Editing a minibinder against a phage tail protein

The target was a phage tail protein from Enterobacterales, possibly just one domain of it.

Target sequence: MAKKDLRSLAIAPRAGFRHKTVVVPEWDGATVILREASSGAWLRWREVAVKGEANPDETVKASIEDQITNNILADVTLFVDVLLDESGLQAFSNEDIPLVAESYGPVHARLLKEALDLSKQDIETAEKK

Starting minibinder: SALLDWIDFMIDKDDEKFFRKVNRFLRLKKEIDEDDDDDDLEEKKKELKKLAKEIEKIFKEPYRLYQNSELRKEFRAYLRRKRQ

Computed backbone of the complex, before any changes:
């Protein structure tokens, strides 16, 4: 039986979050843990998602290039927060967001969806306000 | 929810052409931003604009519908049509 102390359990990235273990066939069968997005991740997501759209008094508008970039970065901002390796540690940091965005695809989106589904009712409630 | 519906749209873009265009767009933008001395800079800028237009044809309408909460029924209808 592996030793676990209360301190380590209470500060683990998945502590206090709904989570699930998933095998990813497209990644050579890698095992990952998906958790709910943290409140910090939602704040960062909001900042990215609204960036450039709220500048109507300036000739600098979000170009289609910036809209594409910001949309992907918003999704990746949530993705890096919810993806844990099989040991329960975050696989990517916020500093990795630009790197992950360069290869973000349907598998990543599927994993993000599965993680967000852990708190689906909370998301729907927030969107109605 | 609109966010979950948007992510479903992104998952349904299992068309490798779309994701490959977005991934190449981001890498190319990074290369342009990081290397002012690249001999190929003007060609890279032209390719970036071409990629953006190609992505826009796929992205702009669903994104516009996604971002406007008053258009959520229309967004869901758009997604249903695209799955056919």
């Amino acid at each position: 039986m592996a030793k676990k102390d209360l301190r380590s359990l209470a500060i683990a990235p998945r502590a206090g979050f709904r989570h699930k273990t998933v095998v990813v066939p497209e990644w050579d069968g890698a095992t990952v843990i998906l958790r709910e997005a943290s409140s910090g991740a939602w704040l960062r997501w909001r900042e990215v998602a609204v960036k450039g759209e709220a500048n109507p008094d300036e000739t600098v508008k979000a170009s289609i290039e910036d809209q594409i970039t910001n949309n992907i970065l918003a999704d990746v901002t949530l993705f890096v927060d919810v993806l844990l390796d099989e040991s329960g540690l975050q696989a990517f940091s916020n500093e990795d967001i630009p790197l992950v965005a360069e290869s973000y695809g349907p598998v990543h989106a599927r994993l993000l969806k599965e993680a967000l589904d852990l708190s689906k009712q909370d998301i729907e409630t927030a969107e109605k306000k | 929810s609109a966010l979950l519906d948007w992510i479903d749209f992104m998952i349904d873009k299992d068309d490798e052409k779309f994701f490959r265009k977005v991934n190449r767009f981001l890498r190319l933008k990074k290369e342009i931003d990081e290397d002012d001395d690249d001999d190929d800079l003007e060609e890279k800028k032209k390719e970036l604009k071409k990629l953006a237009k190609e992505i826009e044809k796929i992205f702009k309408e669903p994104y516009r519908l996604y971002q406007n909460s008053e258009l959520r029924k229309e967004f869901r209808a758009y997604l249903r049509r695209k799955r056919q």

Every structure and every effect on binding described here came from computation, not experiment.

The first design, with N23R, was predicted to fall far below its parent sequence, the starting binder. The binder's N23 had hydrogen-bonded to the target's backbone at E102 and Y104. Arginine gave no reliable pose, perhaps because it was too long for a site that suited a short amide.

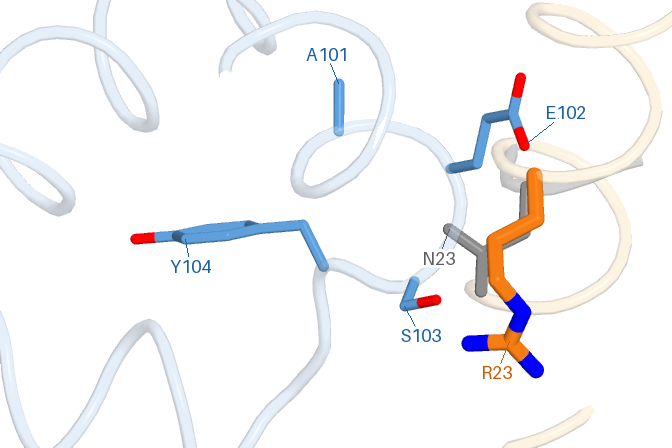
N23R near target residues A101 to Y104, with the old side chain gray, the new one orange and the target blue. Dashes in these pictures mark polar contacts in a single prediction; a bond that most other predictions lack is treated as absent in the text.

With A2P, L3I, V22Q and F59W included, the binder was expected to outbind the parent sequence. Positions 2 and 3 gave up backbone hydrogen bonds to the target's E127, but I3 kept a hydrophobic fit against its W42 and W45. Q22 stayed on the target's I72, and W59 concentrated on its I68. No single edit could be credited, and all four were carried forward.

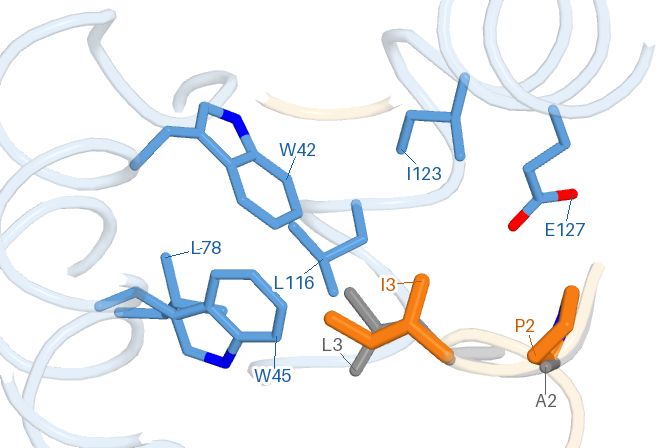
L3I and A2P beside the target's W42, W45, I123 and E127.

Given F19E, E56W, R72Y and R76W, predicted binding dropped. The pose shifted, and E19 lost the phenylalanine's contact with the target's Y104 and G105, a patch that probably suited a ring better than a charge. Y72 traded a salt bridge with the target's E53 for a hydrogen bond to its R46. Both new tryptophans found extra contacts, but the set was discarded.

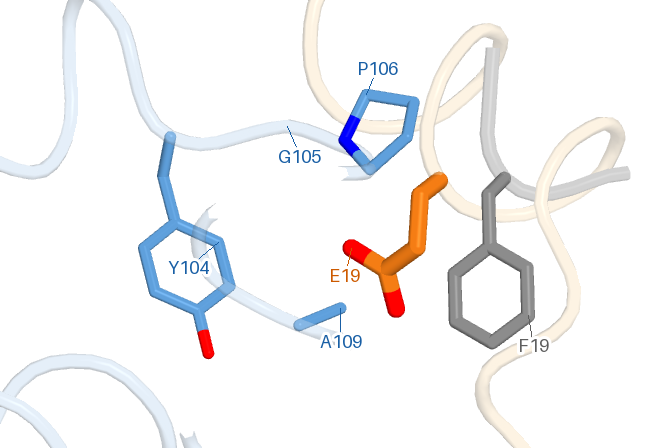
F19E near the target's Y104, G105, P106 and A109, with the old binder laid onto the new pose.

The binder with I7M, I11P, Q22I and Y66K was predicted to underperform the parent sequence by a wide margin. In a shifted pose, M7 left the target's K113 and L116 for A109, P11 lost hold of the target, and K66 left its W45. I22 stayed on the target's I72. Proline lacks a backbone NH and may have disturbed the first helix.

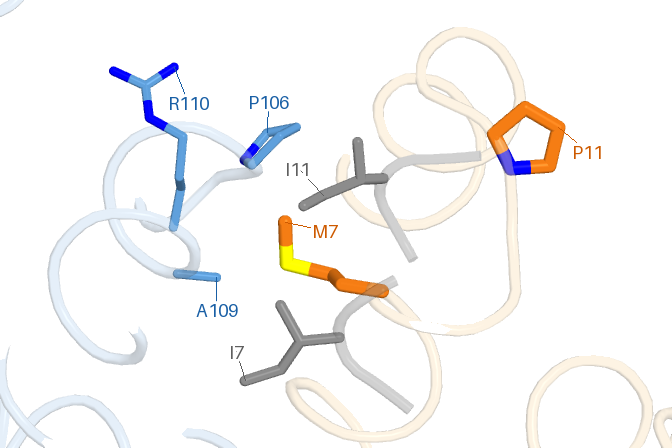
I7M and I11P near the target's P106, A109 and R110, with the old binder laid onto the new pose.

As long as L26K and E74D were present, the binder was expected to trail the parent sequence. The pose moved, and K26 reached the target's Y104 backbone but abandoned its T69 and A101. The shorter D74 lost the target's E127. A new hydrogen bond may have been poor payment for putting a charge in a largely nonpolar spot.

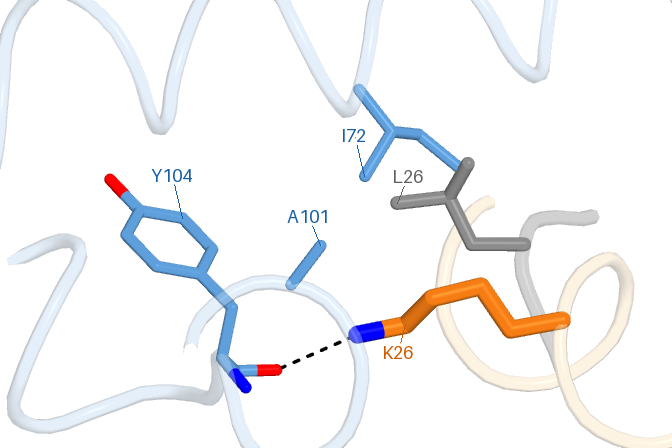
L26K among the target's I72, A101 and Y104, with the old binder laid onto the new pose.

Modelled binding, given E56D and Y78R, fell. D56 still met the target's I64, but R78 did not replace the tyrosine's contact with its D122 and A126. A flexible arginine may have covered that surface less well than a flat ring.

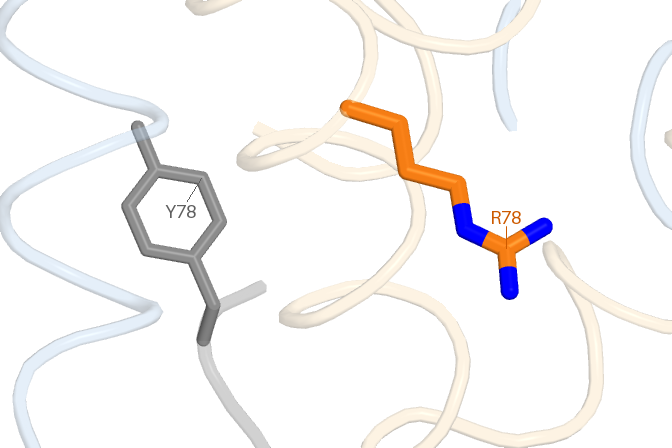
Y78R, with the old binder laid onto the new pose and no target residue close enough to draw.

The design with F25N, A52Y, E74M and Y78D was predicted to bind far more weakly than the parent sequence, and its pose was unresolved. The binder's F25 had covered the target's E65, I68 and T69, with little A52 close by. Removing one ring and crowding in another could have spoiled that fit, though the other edits also changed contacting residues.

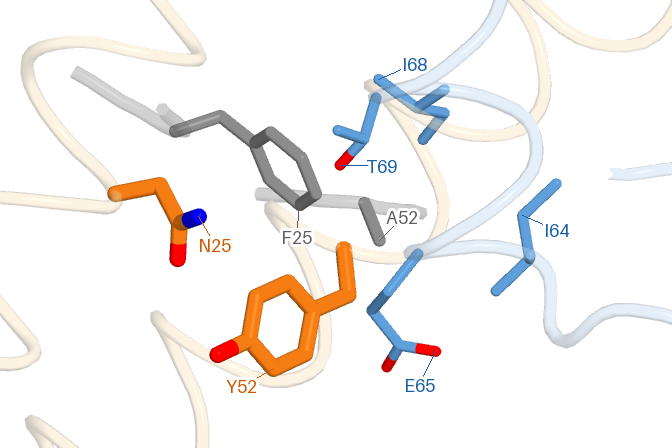
A52Y and F25N near the target's I64, E65, I68 and T69, with the variant laid onto the earlier pose.

With K30R and K60Q in place, the binder was expected to beat the parent sequence. R30 kept the salt bridge to the target's E102 and also lay against that residue, plausibly helped by its broad guanidinium group. Position 60 made no lasting contact either way. The pose shifted too, bringing the binder's I3 onto the target's E127. Both edits joined the parent sequence.

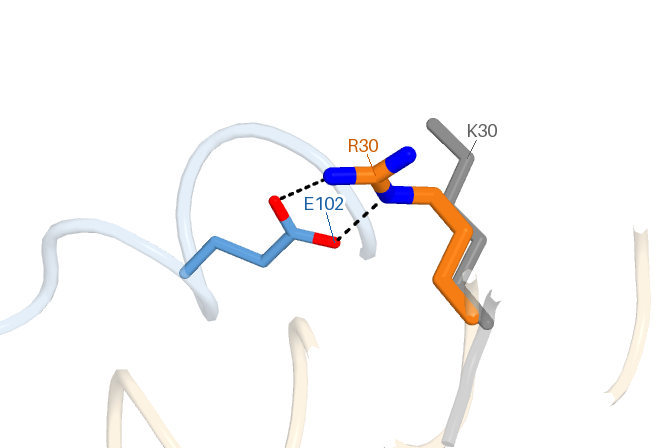
K30R beside the target's E102.

Given W6Y, N23R, Y63D and Q67N, computed binding declined. Y6 preserved a hydrogen bond to the target's D75, but R23 lost those to the backbone of its A101 and E102. D63 let go of the target's N71, and the binder's N67 had no stable partner. As the pose shifted, the binder's I3 also left the target's W42 and W45.

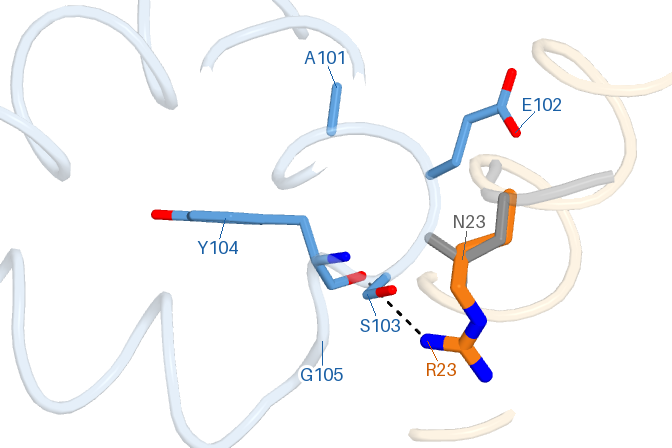
N23R alongside target residues A101 to G105.

The binder with L48F and E56L was predicted to lag behind the parent sequence. F48 met the target's E65 as leucine had, while L56 lost its I64. Leucine might seem a natural partner for isoleucine, but glutamate's longer chain may have reached it more easily.

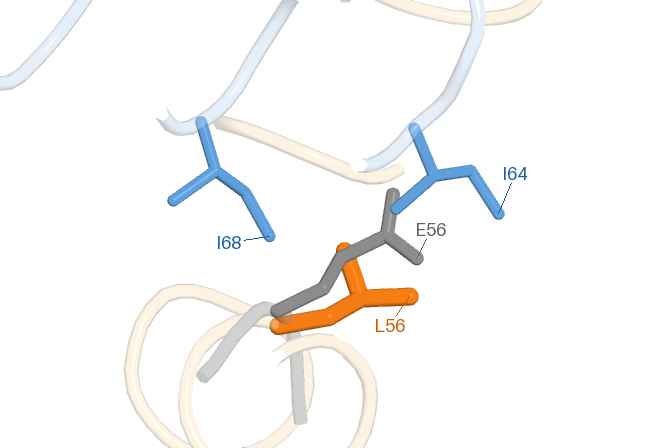
E56L near the target's I64 and I68.

As long as P2V, Y63L, A77G and R80Y were included, the binder was expected to underperform the parent sequence. V2 regained a backbone hydrogen bond to the target's E127, but L63 only grazed its N71, where tyrosine had rested. Positions 77 and 80 stayed clear of the target, although glycine could have loosened their helix.

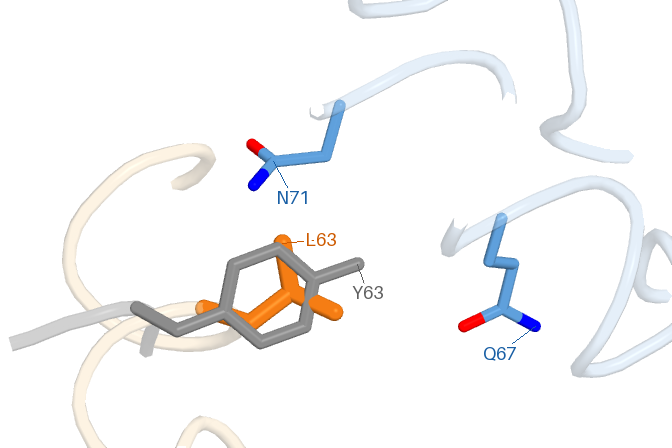
Y63L near the target's Q67 and N71.

Predicted binding, given F25Y, R27Y, K49H and R72M, dropped sharply. Y25 and H49 gained hydrogen bonds to the target's E65 in a shifted pose. However, Y27 lost arginine's bond to the target's E102 backbone, and M72 lost a salt bridge to its E53 and contact with its W45 and A49. Those losses probably outweighed the gains.

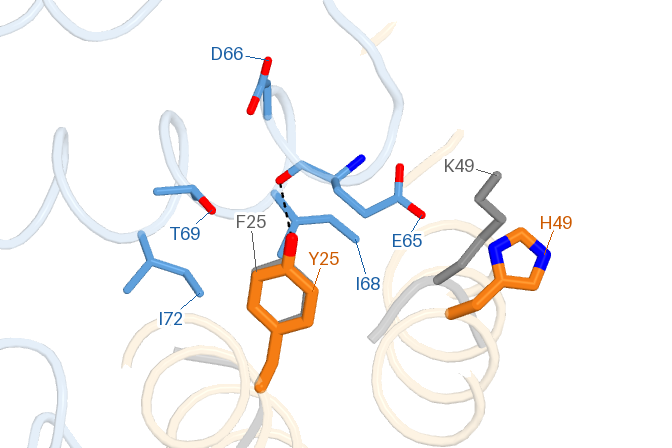
F25Y and K49H near the target's E65, D66, I68 and T69.

The next design tried N23R alone on the current parent sequence and was predicted to bind far less well. R23 kept a hydrogen bond to the target's Y104 backbone but lost those to A101 and E102. This suggested that asparagine's compact amide, able both to donate and to accept hydrogen bonds, matched the backbone in a way arginine could not.

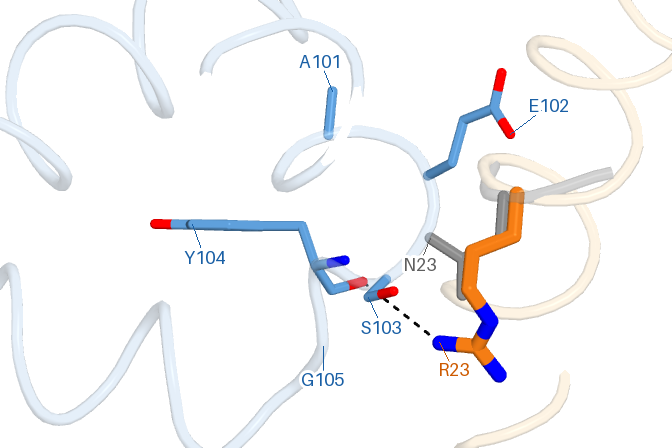
N23R against target residues A101 to G105.

With I58M included, the binder was expected to fall short of the parent sequence. Neither side chain held on to the target, so direct contacts did not explain this. The binder's K49 and A52 did lose the target's E65, hinting at an indirect effect on their helix.

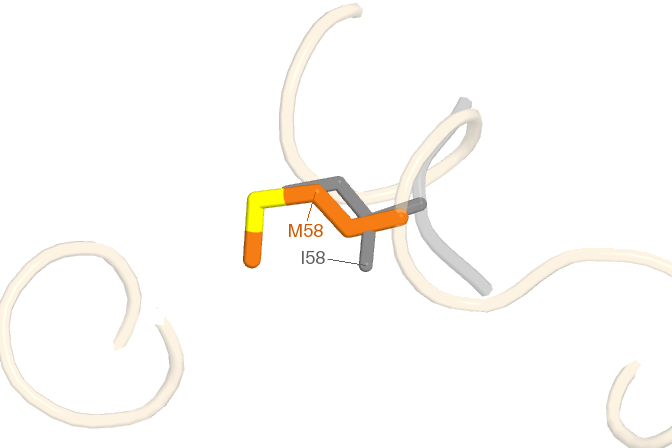
I58M, with no target residue close enough to draw.

Given D15T and F18L, modelled binding weakened. Neither original residue had a lasting target contact, yet the binder adopted a different pose, with T15 brushing the target's A109, L112, K113 and L116. The edits may have altered the binder's own shape around its first loop.

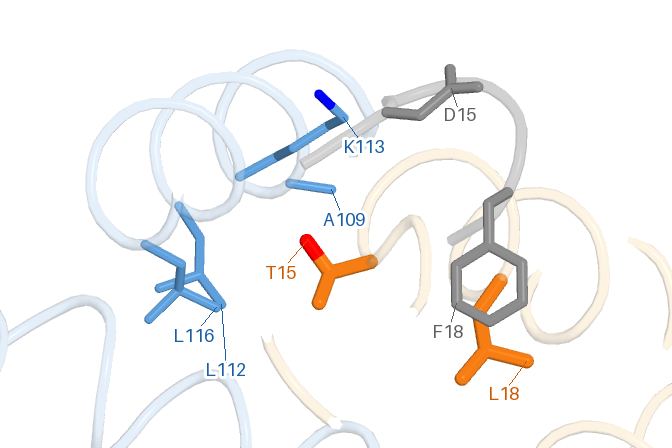
D15T and F18L near the target's A109, L112, K113 and L116, with the old binder laid onto the new pose.

The binder with F75S was predicted to outbind the parent sequence. S75 stayed against the target's R46 and V50 and gave up E47. The binder's L79 now reached the target's E47 and V50, and its R72 hydrogen-bonded to the target's N71. Removing the bulky ring probably let this helix settle more favorably, and the edit was kept.

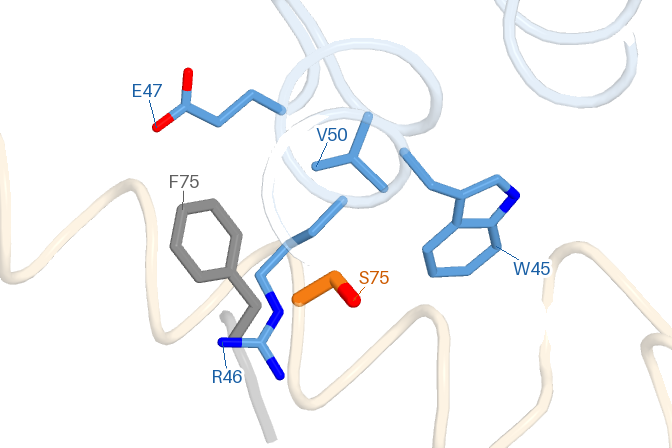
F75S near the target's W45, R46, E47 and V50.

That design was the best overall, carrying A2P, L3I, V22Q, K30R, F59W, K60Q and F75S. It was predicted to bind far better than the start, with a confidently modelled interface.

Final sequence: SPILDWIDFMIDKDDEKFFRKQNRFLRLKREIDEDDDDDDLEEKKKELKKLAKEIEKIWQEPYRLYQNSELRKESRAYLRRKRQ

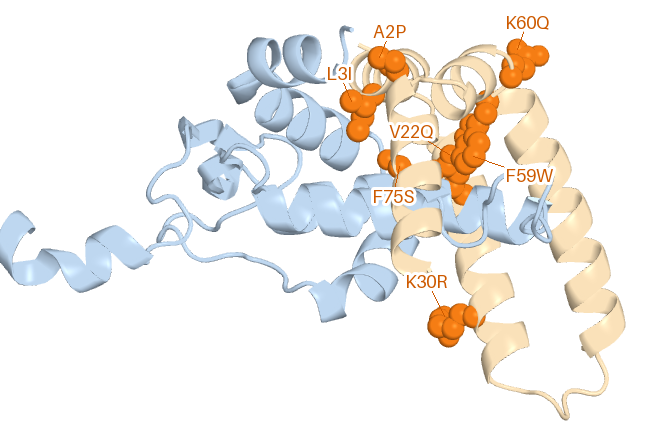
The final complex, with the target pale blue, the binder pale orange and the changed side chains as orange spheres.

The predictions favored a short amide at binder position 23 to meet the target's backbone from A101 to Y104, and a small residue at 75 beside its R46 and V50. Single edits supported both preferences. Evidence elsewhere came mostly from grouped edits and was less certain. It favored aliphatic binder residues at 3, 7, 11 and 26, facing the target's W42 and W45, its helix around K113, and its I72 and A101. Aromatic rings suited binder position 19 by the target's P106, 25 and 59 over its I68, 63 by its N71 and 66 by its W45. Arginines suited 27 and 30 beside the target's E102, and 72 beside its W45 and A49.

The clearest thing to avoid was arginine at binder position 23. The predictions also cautioned against proline inside the first helix, charges replacing hydrophobic contacts at 19 or 26, and the assumption that residues away from the interface, such as the binder's I58, were free to change.